# Reading an antibody interface with a death-on-curing family toxin

The target is a type II toxin-antitoxin system death-on-curing family toxin from a Chloroflexota bacterium, possibly one domain of it: MTPMRRFPSIETVIQVHADLISQFGGVPGIRDAEALESALLRPWVGDYDGIAAEAAALMEGLFHYRPFYDGNKRTATAIGEIFLQGNGYFIAVDDIFDAFYFFVQ

The starting binder is an antibody Fv with heavy and light variable domains: VH: EVQLVQSGAEVKKPGESLKISCKGSGYDFTVHWIGWVRQMPGKGLEWMGIIYPSNSDTRYSPSFQGQVTISADKSISTAYLQWSSLKASDTAMYYCARARDLFYAMNFWGQGTLVTVSS VL: DIQMTQSPSSLSASVGDRVTITCRASQSIKRVLNWYQQKPGKAPKLLIYAIKYLKSGVPSRFSGSGSGTDFTLTISSLQPEDFATYYCQQDHNDETTFGQGTKVEVK

Here is the predicted structure of the unmutated complex.
Amino acid sequence: MTPMRRFPSIETVIQVHADLISQFGGVPGIRDAEALESALLRPWVGDYDGIAAEAAALMEGLFHYRPFYDGNKRTATAIGEIFLQGNGYFIAVDDIFDAFYFFVQ
Amino acid sequence: EVQLVQSGAEVKKPGESLKISCKGSGYDFTVHWIGWVRQMPGKGLEWMGIIYPSNSDTRYSPSFQGQVTISADKSISTAYLQWSSLKASDTAMYYCARARDLFYAMNFWGQGTLVTVSS
Amino acid sequence: DIQMTQSPSSLSASVGDRVTITCRASQSIKRVLNWYQQKPGKAPKLLIYAIKYLKSGVPSRFSGSGSGTDFTLTISSLQPEDFATYYCQQDHNDETTFGQGTKVEVK
Repeated sequence: MTPMRRFPSIETVIQVHADLISQFGGVPGIRDAEALESALLRPWVGDYDGIAAEAAALMEGLFHYRPFYDGNKRTATAIGEIFLQGNGYFIAVDDIFDAFYFFVQ
Repeated sequence: EVQLVQSGAEVKKPGESLKISCKGSGYDFTVHWIGWVRQMPGKGLEWMGIIYPSNSDTRYSPSFQGQVTISADKSISTAYLQWSSLKASDTAMYYCARARDLFYAMNFWGQGTLVTVSS
Repeated sequence: DIQMTQSPSSLSASVGDRVTITCRASQSIKRVLNWYQQKPGKAPKLLIYAIKYLKSGVPSRFSGSGSGTDFTLTISSLQPEDFATYYCQQDHNDETTFGQGTKVEVK
């Protein structure tokens, strides 16, 4: 059975992070692998209602758990946007991270 | 290192069957989408379809539905593209590609398999 | 079905030129849009995914933008290695469509 919701694998998040470091600079690599796993599990283990809440959970985890040495904010924003786009949603906002945080409150 | 290695070039006659392959290595083959893309001589890229090897979830472009069969054998990390009866218009380069798990952006490509169908 | 139309289908340019390639969807969509580069005799390679995110190793002179039906790939200062054919690709759940391609040739 095909998954109803597409969630990023750890490999995808690591690849997107590497792409962002390549473009914008910073120290590459994973600072805390358990933090990264915990961030990706949030939409699965939390009581989130709907895709916007799931996106916010992913973004918040990637931003606040700081799984990478650098680029955590950019990675959180990119993964949130890519998660929504990959599931058929598109949000056009100036600060997508703040818009997601507001939306799920 | 992620690699996709395709079977070699084929020269066929109309009406013959054909099965070409794409072997993935350097990653867990079963949990990544593999897509097939056709490129006719001098033409652009055409998406044919995609498969998720773990459960064989297979999706076809409307233009190719019923024209080809996409399959996978996860025990040997190999995806297949198959025709039961080739036509001259099937002459093309065929690429396999691995898509990202959130969307079908194809970030790893095979080297291509040239299929020539002529009488 | 969503059709992706690229313009121009070909263009001639010189090293140093700013090059803009447009991809237009037949319907206003909120989707993942990707860009690929292909050189003769080679497999395509992913340049940009999800409208604006550069694949690692892609030079910063490449950028992507757009929303709704209109998307652009921009090369701010064309280099000799950038002469190639470029394809947009939309991805919508169970369906993927490439644009017809834009060939960038030396002037």

The site spans the target's helical stretches E11 to Q23 and A78 to N87, plus loop residues R6 to S9 and G88 to F90. Numbering is sequential along each chain, not by an antibody scheme. Every structure and binding outcome here comes from computation, not experiment.

Each trial mutates the current lead, the best design so far, beginning with the starting Fv.

## Trial 1: light L54N

Does light L54N make a weaker binder? No, the prediction is about equivalent.

In CDR-L2, leucine rests against target Q23, and asparagine does too, although light Y53 stops packing on target E81. This contact apparently does not require a hydrophobic side chain. The lead is unchanged.

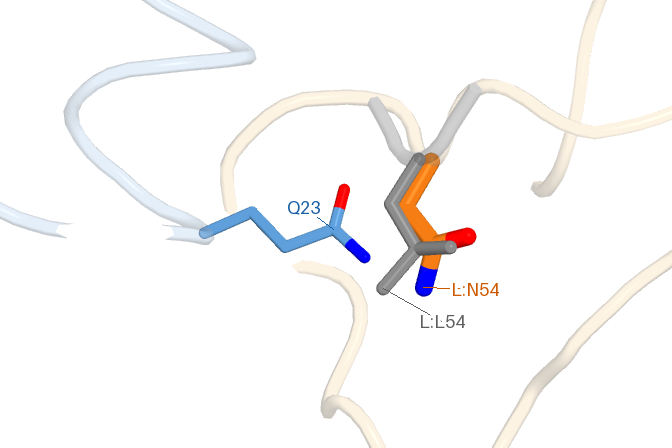
Light L54N beside target Q23, with the old side chain gray, the new one orange and target residues blue. These views use one predicted model apiece and draw its polar contacts as dashes; the description keeps to bonds found in a majority of the models.

## Trial 2: heavy D57L

How does binding shift, if at all, with heavy D57L? It is predicted to stay about level.

This CDR-H2 aspartate hydrogen-bonds to target T2, whereas leucine finds no lasting partner. A like-charge approach between heavy R59 and target R6 also disappears. Either the bond matters little or the effects offset each other. The mutation is not kept.

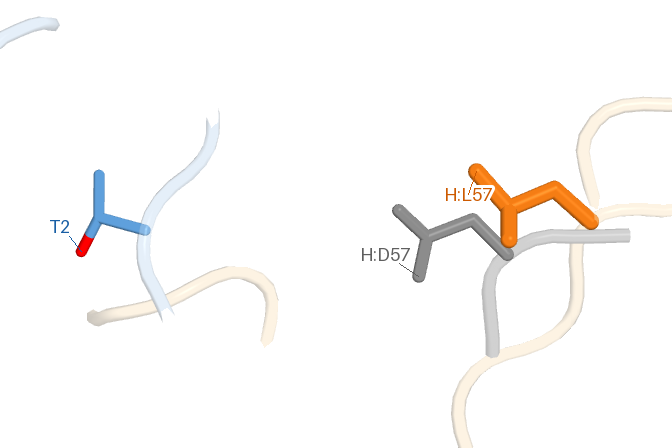
Heavy D57L with target T2.

## Trial 3: heavy D57S, D101P and L102F

How does heavy D57S with D101P and L102F compare with the current lead? Its predicted affinity falls far short.

In the lead, heavy D57 bonds to target T2. In CDR-H3, D101 hydrogen-bonds to target S9 and T12, while L102 nestles against target R6, F7, P8 and I82. The variant cannot be placed reliably, so its contacts are unknown. Proline cannot replace aspartate's bonds and phenylalanine may be too bulky, but neither is tested alone. All three are dropped.

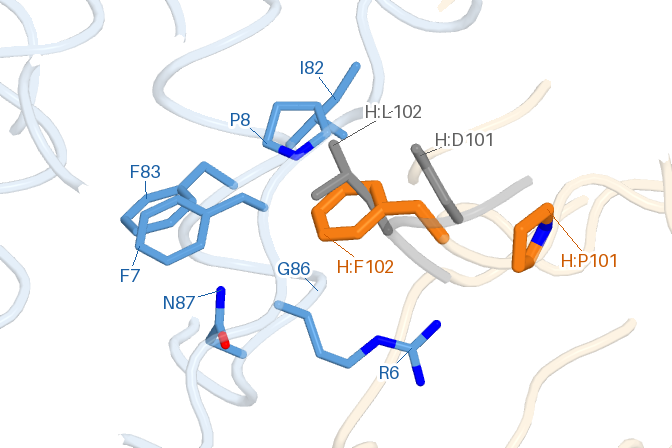
Heavy L102F and D101P with target R6, F7, P8, I82 and F83.

## Trial 4: heavy D57Y, L102D and F103Y

Would you expect heavy D57Y, L102D and F103Y to loosen the binder's hold? Yes, in the model it loosens greatly.

Again no trustworthy arrangement emerges. Heavy L102 and F103 normally both touch target I82, so putting a charge and a hydroxyl by that hydrophobic surface is a plausible cost, though D57Y could contribute. The lead stands.

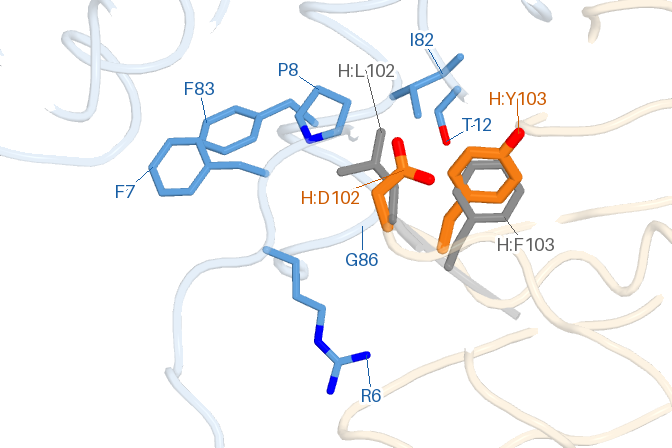
Heavy L102D and F103Y with target R6, F7, P8, I82 and F83.

## Trial 5: light K30Q

True or false: with light K30Q, the binder no longer binds as well as the current lead. False; it is predicted to bind better.

The CDR-L1 lysine grazes target G88, Y89 and F90, and glutamine grazes Q85, G88 and Y89. Such faint contacts do not explain the gain, though a neutral residue may suit this uncharged patch. K30Q enters the lead.

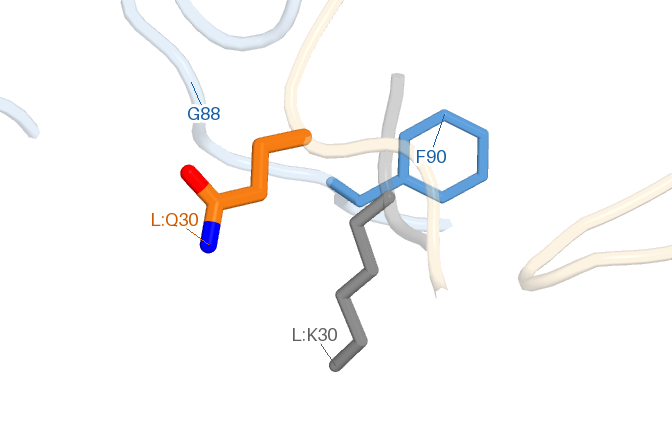
Light K30Q near target G88 and F90.

## Trial 6: light Y53W

Should we worry about light Y53W? Yes, binding is predicted to worsen.

This CDR-L2 tyrosine lies against target L20, A78 and I82 and hydrogen-bonds to E81. Tryptophan preserves the packing but loses the bond, suggesting that the hydroxyl matters more than extra ring area. Tyrosine stays.

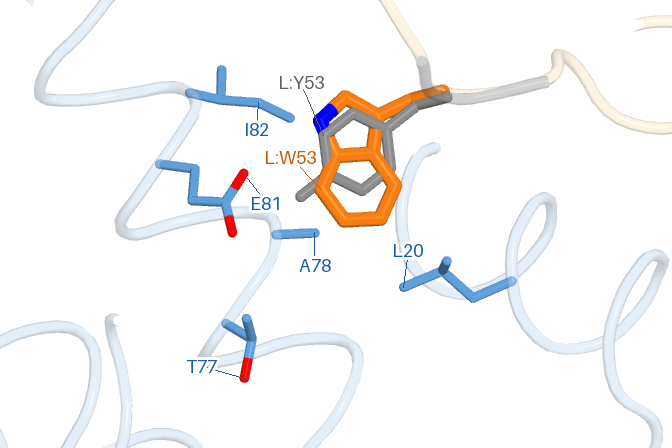
Light Y53W among target L20, A78, E81 and I82.

## Trial 7: light V32W

Does light V32W weaken the binder? Yes, it is predicted to be weaker.

Valine in CDR-L1 touches target Q85. Tryptophan also reaches I82 and G86 and hydrogen-bonds to the I82 backbone, while the heavy chain picks up contacts with target T2. However, light Y49 loses target I82 and light L54 loses target Q23. The large ring may unsettle existing packing, and it is not kept.

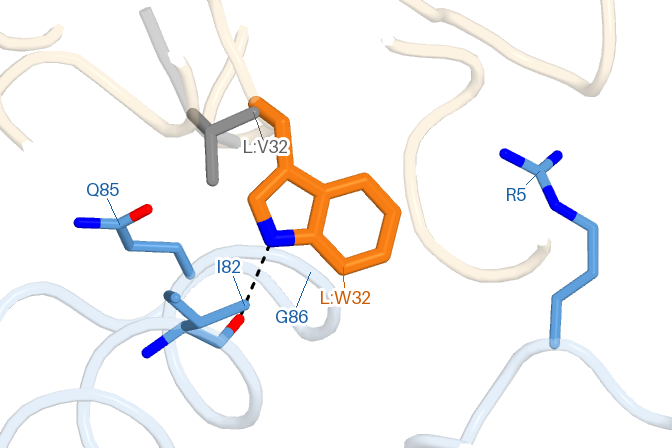
Light V32W with target I82, Q85 and G86.

## Trial 8: heavy F103L

Which way does heavy F103L move binding? The prediction hardly moves.

Leucine packs against target I82 just as phenylalanine does, so an aromatic ring seems unnecessary at this CDR-H3 position. The lead retains phenylalanine.

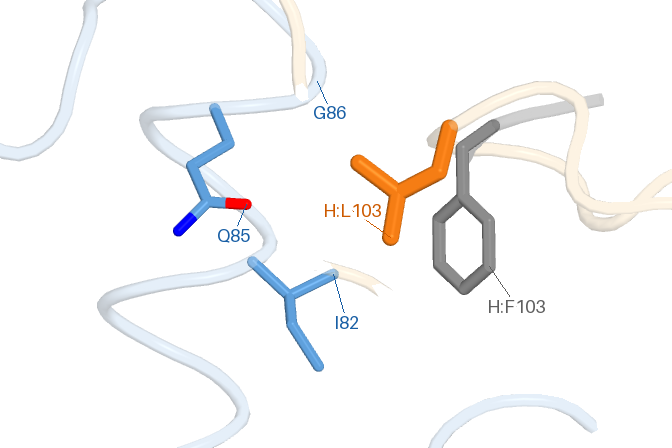
Heavy F103L with target I82, Q85 and G86.

## Trial 9: heavy Y52R

How does heavy Y52R measure up to the current lead? Its computed affinity is a close match.

Neither side chain at this CDR-H2 position consistently touches the target, which probably explains the tolerance. Heavy L102 loses its contact with target P8 at no evident cost. The lead is unchanged.

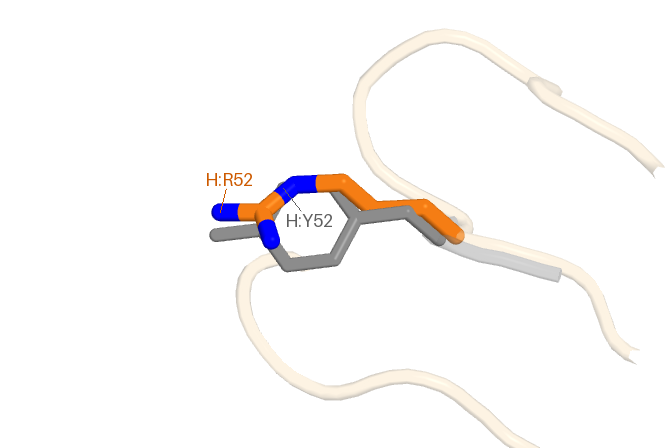
Heavy Y52R, with no target residue close enough to be drawn.

## Trial 10: heavy Y104T, light Y49W and S56K

Would heavy Y104T with light Y49W and S56K loosen the hold? Yes, it is expected to loosen.

In CDR-H3, threonine gives up tyrosine's packing on target R6. Framework light W49 preserves contacts with target V16, D19 and I82, including a hydrogen bond to D19. In CDR-L2, K56 keeps the backbone bond to target D19 and adds packing on S22.

The binder also shifts, gaining contacts with target P8, F83 and Q23 while light Y53 leaves target I82. No single mutation can be blamed, and none is kept.

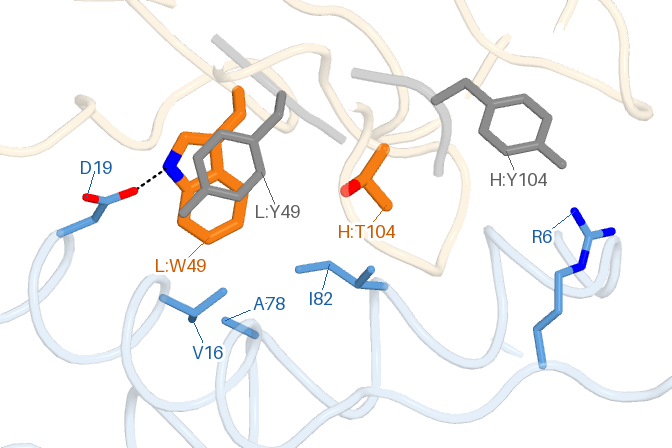
Light Y49W and heavy Y104T with target R6, V16, D19 and I82.

## Trial 11: light A50D

True or false: light A50D leaves the binder less able to hold the target. True; predicted binding is far worse.

The CDR-L2 alanine sits against target I82. Aspartate stays there, and heavy N107 loses its hydrogen bond to target Q15. The likely penalty is stripping water from a carboxylate pressed against a hydrophobic side chain. Alanine remains.

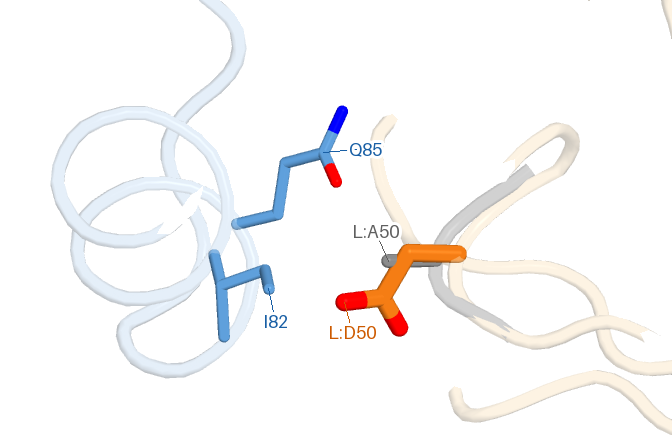
Light A50D beside target I82 and Q85.

## Trial 12: heavy R100M, light Q30H and V32P

Are heavy R100M, light Q30H and light V32P cause for concern? No, together they should enhance binding, by the prediction.

In CDR-H3, methionine surrenders arginine's salt bridge with target D19 and only brushes T12. However, light K55 now forms a salt bridge with target D19, and light S56 trades packing on D19 for added hydrogen bonds to it and the A18 backbone.

Light H30 packs on target Y89 and F90, where glutamine made only glancing contact. Light P32 covers target G86 as well as Q85. Closer CDR-L1 packing and a new partner for D19 may both help, but the credit cannot be divided. All three join the lead.

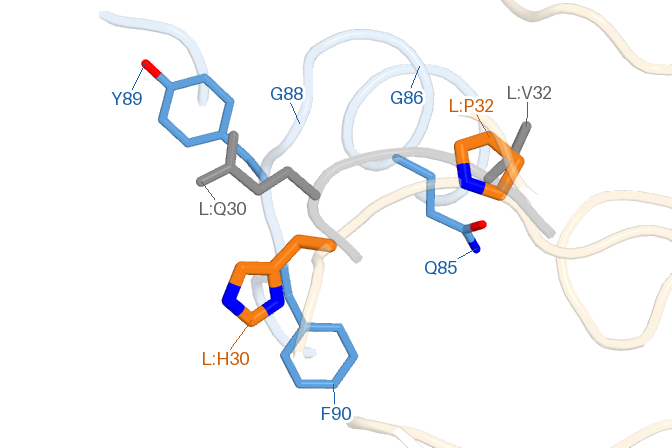
Light Q30H and V32P against target Q85, G86, Y89 and F90.

## Trial 13: heavy W33Q and D101Y, light R31L

Do heavy W33Q, heavy D101Y and light R31L make a weaker binder? Yes, a much weaker one is predicted.

Heavy position 33, in CDR-H1, has no stable target contact either way. Heavy Y101 replaces hydrogen bonds to target S9 and T12 with packing on F7, P8 and S9. In CDR-L1, L31 loses arginine's bond to the target G86 backbone and only skims Q85 and G88. Heavy H32 gains packing on target E11, but new packing seems a poor substitute for those bonds. The set is discarded.

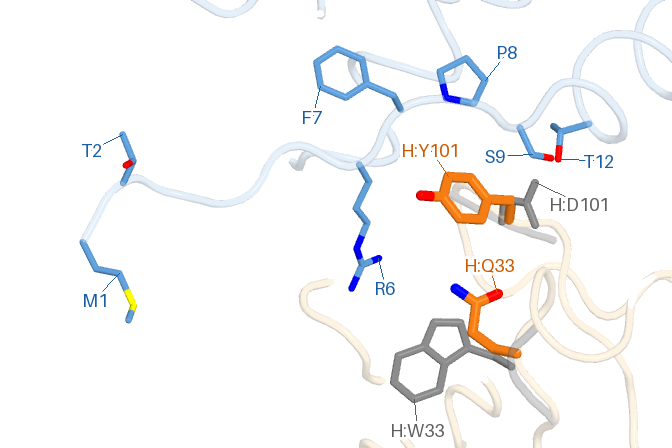
Heavy D101Y and W33Q with target F7, P8, S9 and T12.

## Trial 14: heavy W33Y and L102A, light S56H

How does binding shift with heavy W33Y, heavy L102A and light S56H? It shifts downward in the model.

Heavy position 33 still lacks a steady partner. Heavy A102 merely grazes target R6 and G86, abandoning leucine's packing on R6, F7, P8 and I82. Light H56 keeps the backbone bond to target D19 and packs on D19 and S22, but loses serine's other hydrogen bonds. Light Y53 also leaves target I82. Any of these losses could matter, and the lead stands.

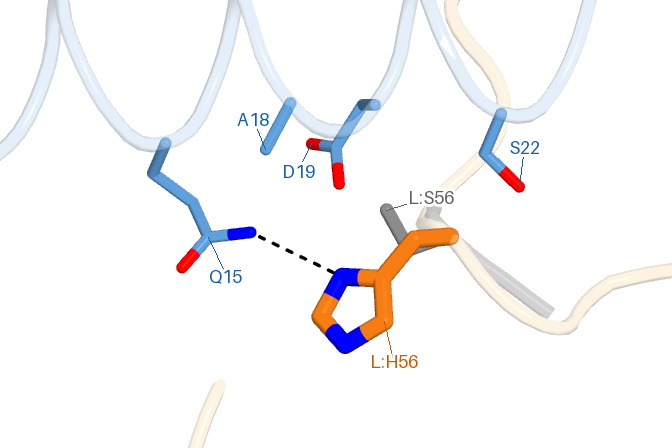
Light S56H with target A18, D19 and S22.

## Trial 15: light Y53W

How does light Y53W compare with the current lead in this newer background? Its predicted affinity falls short.

Tryptophan packs on target L20, A78 and I82, and now E81 too, but again makes no hydrogen bond to E81. The repeat strengthens the case for tyrosine's hydroxyl, which stays.

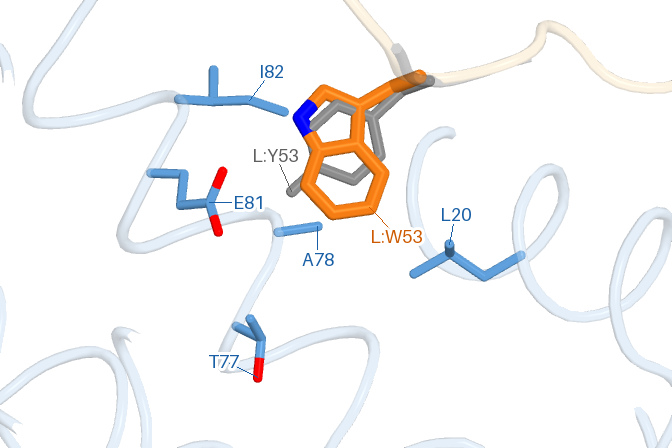
Light Y53W with target L20, A78, E81 and I82.

## Trial 16: heavy F103L

Would you expect heavy F103L to loosen the current lead's hold? No, it is predicted to tighten it.

Both residues pack on target I82. Elsewhere, heavy D101 gains packing on target S9, light R31 approaches the like-charged target R6, and light S56 loses its bond to the target A18 backbone. These mixed changes do not clearly explain the gain. Since the mutation was neutral in trial 8, its value seems to depend on the changes from trial 12. It is kept.

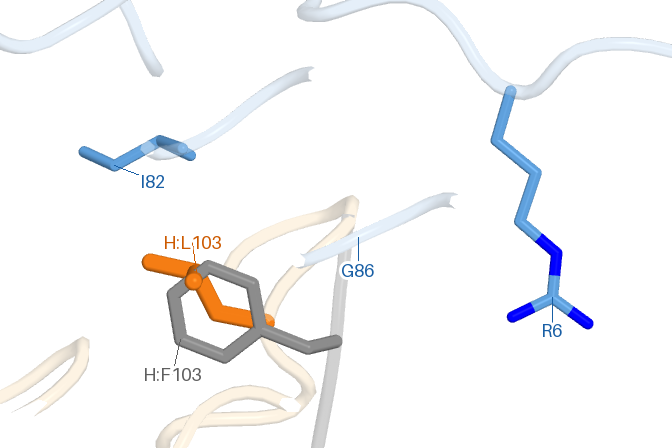
Heavy F103L with target R6, I82 and G86.

## The final design

The best design, from trial 16, differs from the start by heavy R100M and F103L and light K30H and V32P. It is predicted to bind far better, with a confidently modelled interface.

Its sequence is: VH: EVQLVQSGAEVKKPGESLKISCKGSGYDFTVHWIGWVRQMPGKGLEWMGIIYPSNSDTRYSPSFQGQVTISADKSISTAYLQWSSLKASDTAMYYCARAMDLLYAMNFWGQGTLVTVSS VL: DIQMTQSPSSLSASVGDRVTITCRASQSIHRPLNWYQQKPGKAPKLLIYAIKYLKSGVPSRFSGSGSGTDFTLTISSLQPEDFATYYCQQDHNDETTFGQGTKVEVK

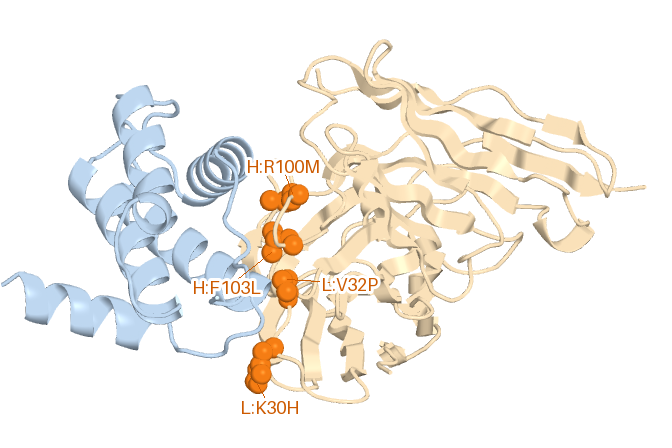
The final complex, with the target pale blue, the binder pale orange and side chains that differ from the start as orange spheres.

## What this target wants

The predictions favor modest hydrophobic side chains around target I82: alanine at light 50 and leucine at heavy 102 and 103. Every replacement of heavy L102 fares worse, though always alongside other mutations.

They also favor matched polar partners. Light Y53 bonds to target E81, and heavy D101 to target S9 and T12, although D101 is never tested alone. Light Y49, K55 and S56 engage target D19. Salt bridges from heavy R98 to target E11, light K52 to target E81 and light D94 to target R6 are present but untested.

Along target Q85 to F90, the favored combination is light H30 and P32, with light R31 bonding to the G86 backbone. Heavy 52, heavy 57 and light 54 each tolerate the single substitution tried.

The predictions argue against a negative charge pressed on target I82, tryptophan at light 32 or 53, and trading well-placed hydrogen bonds for extra bulk.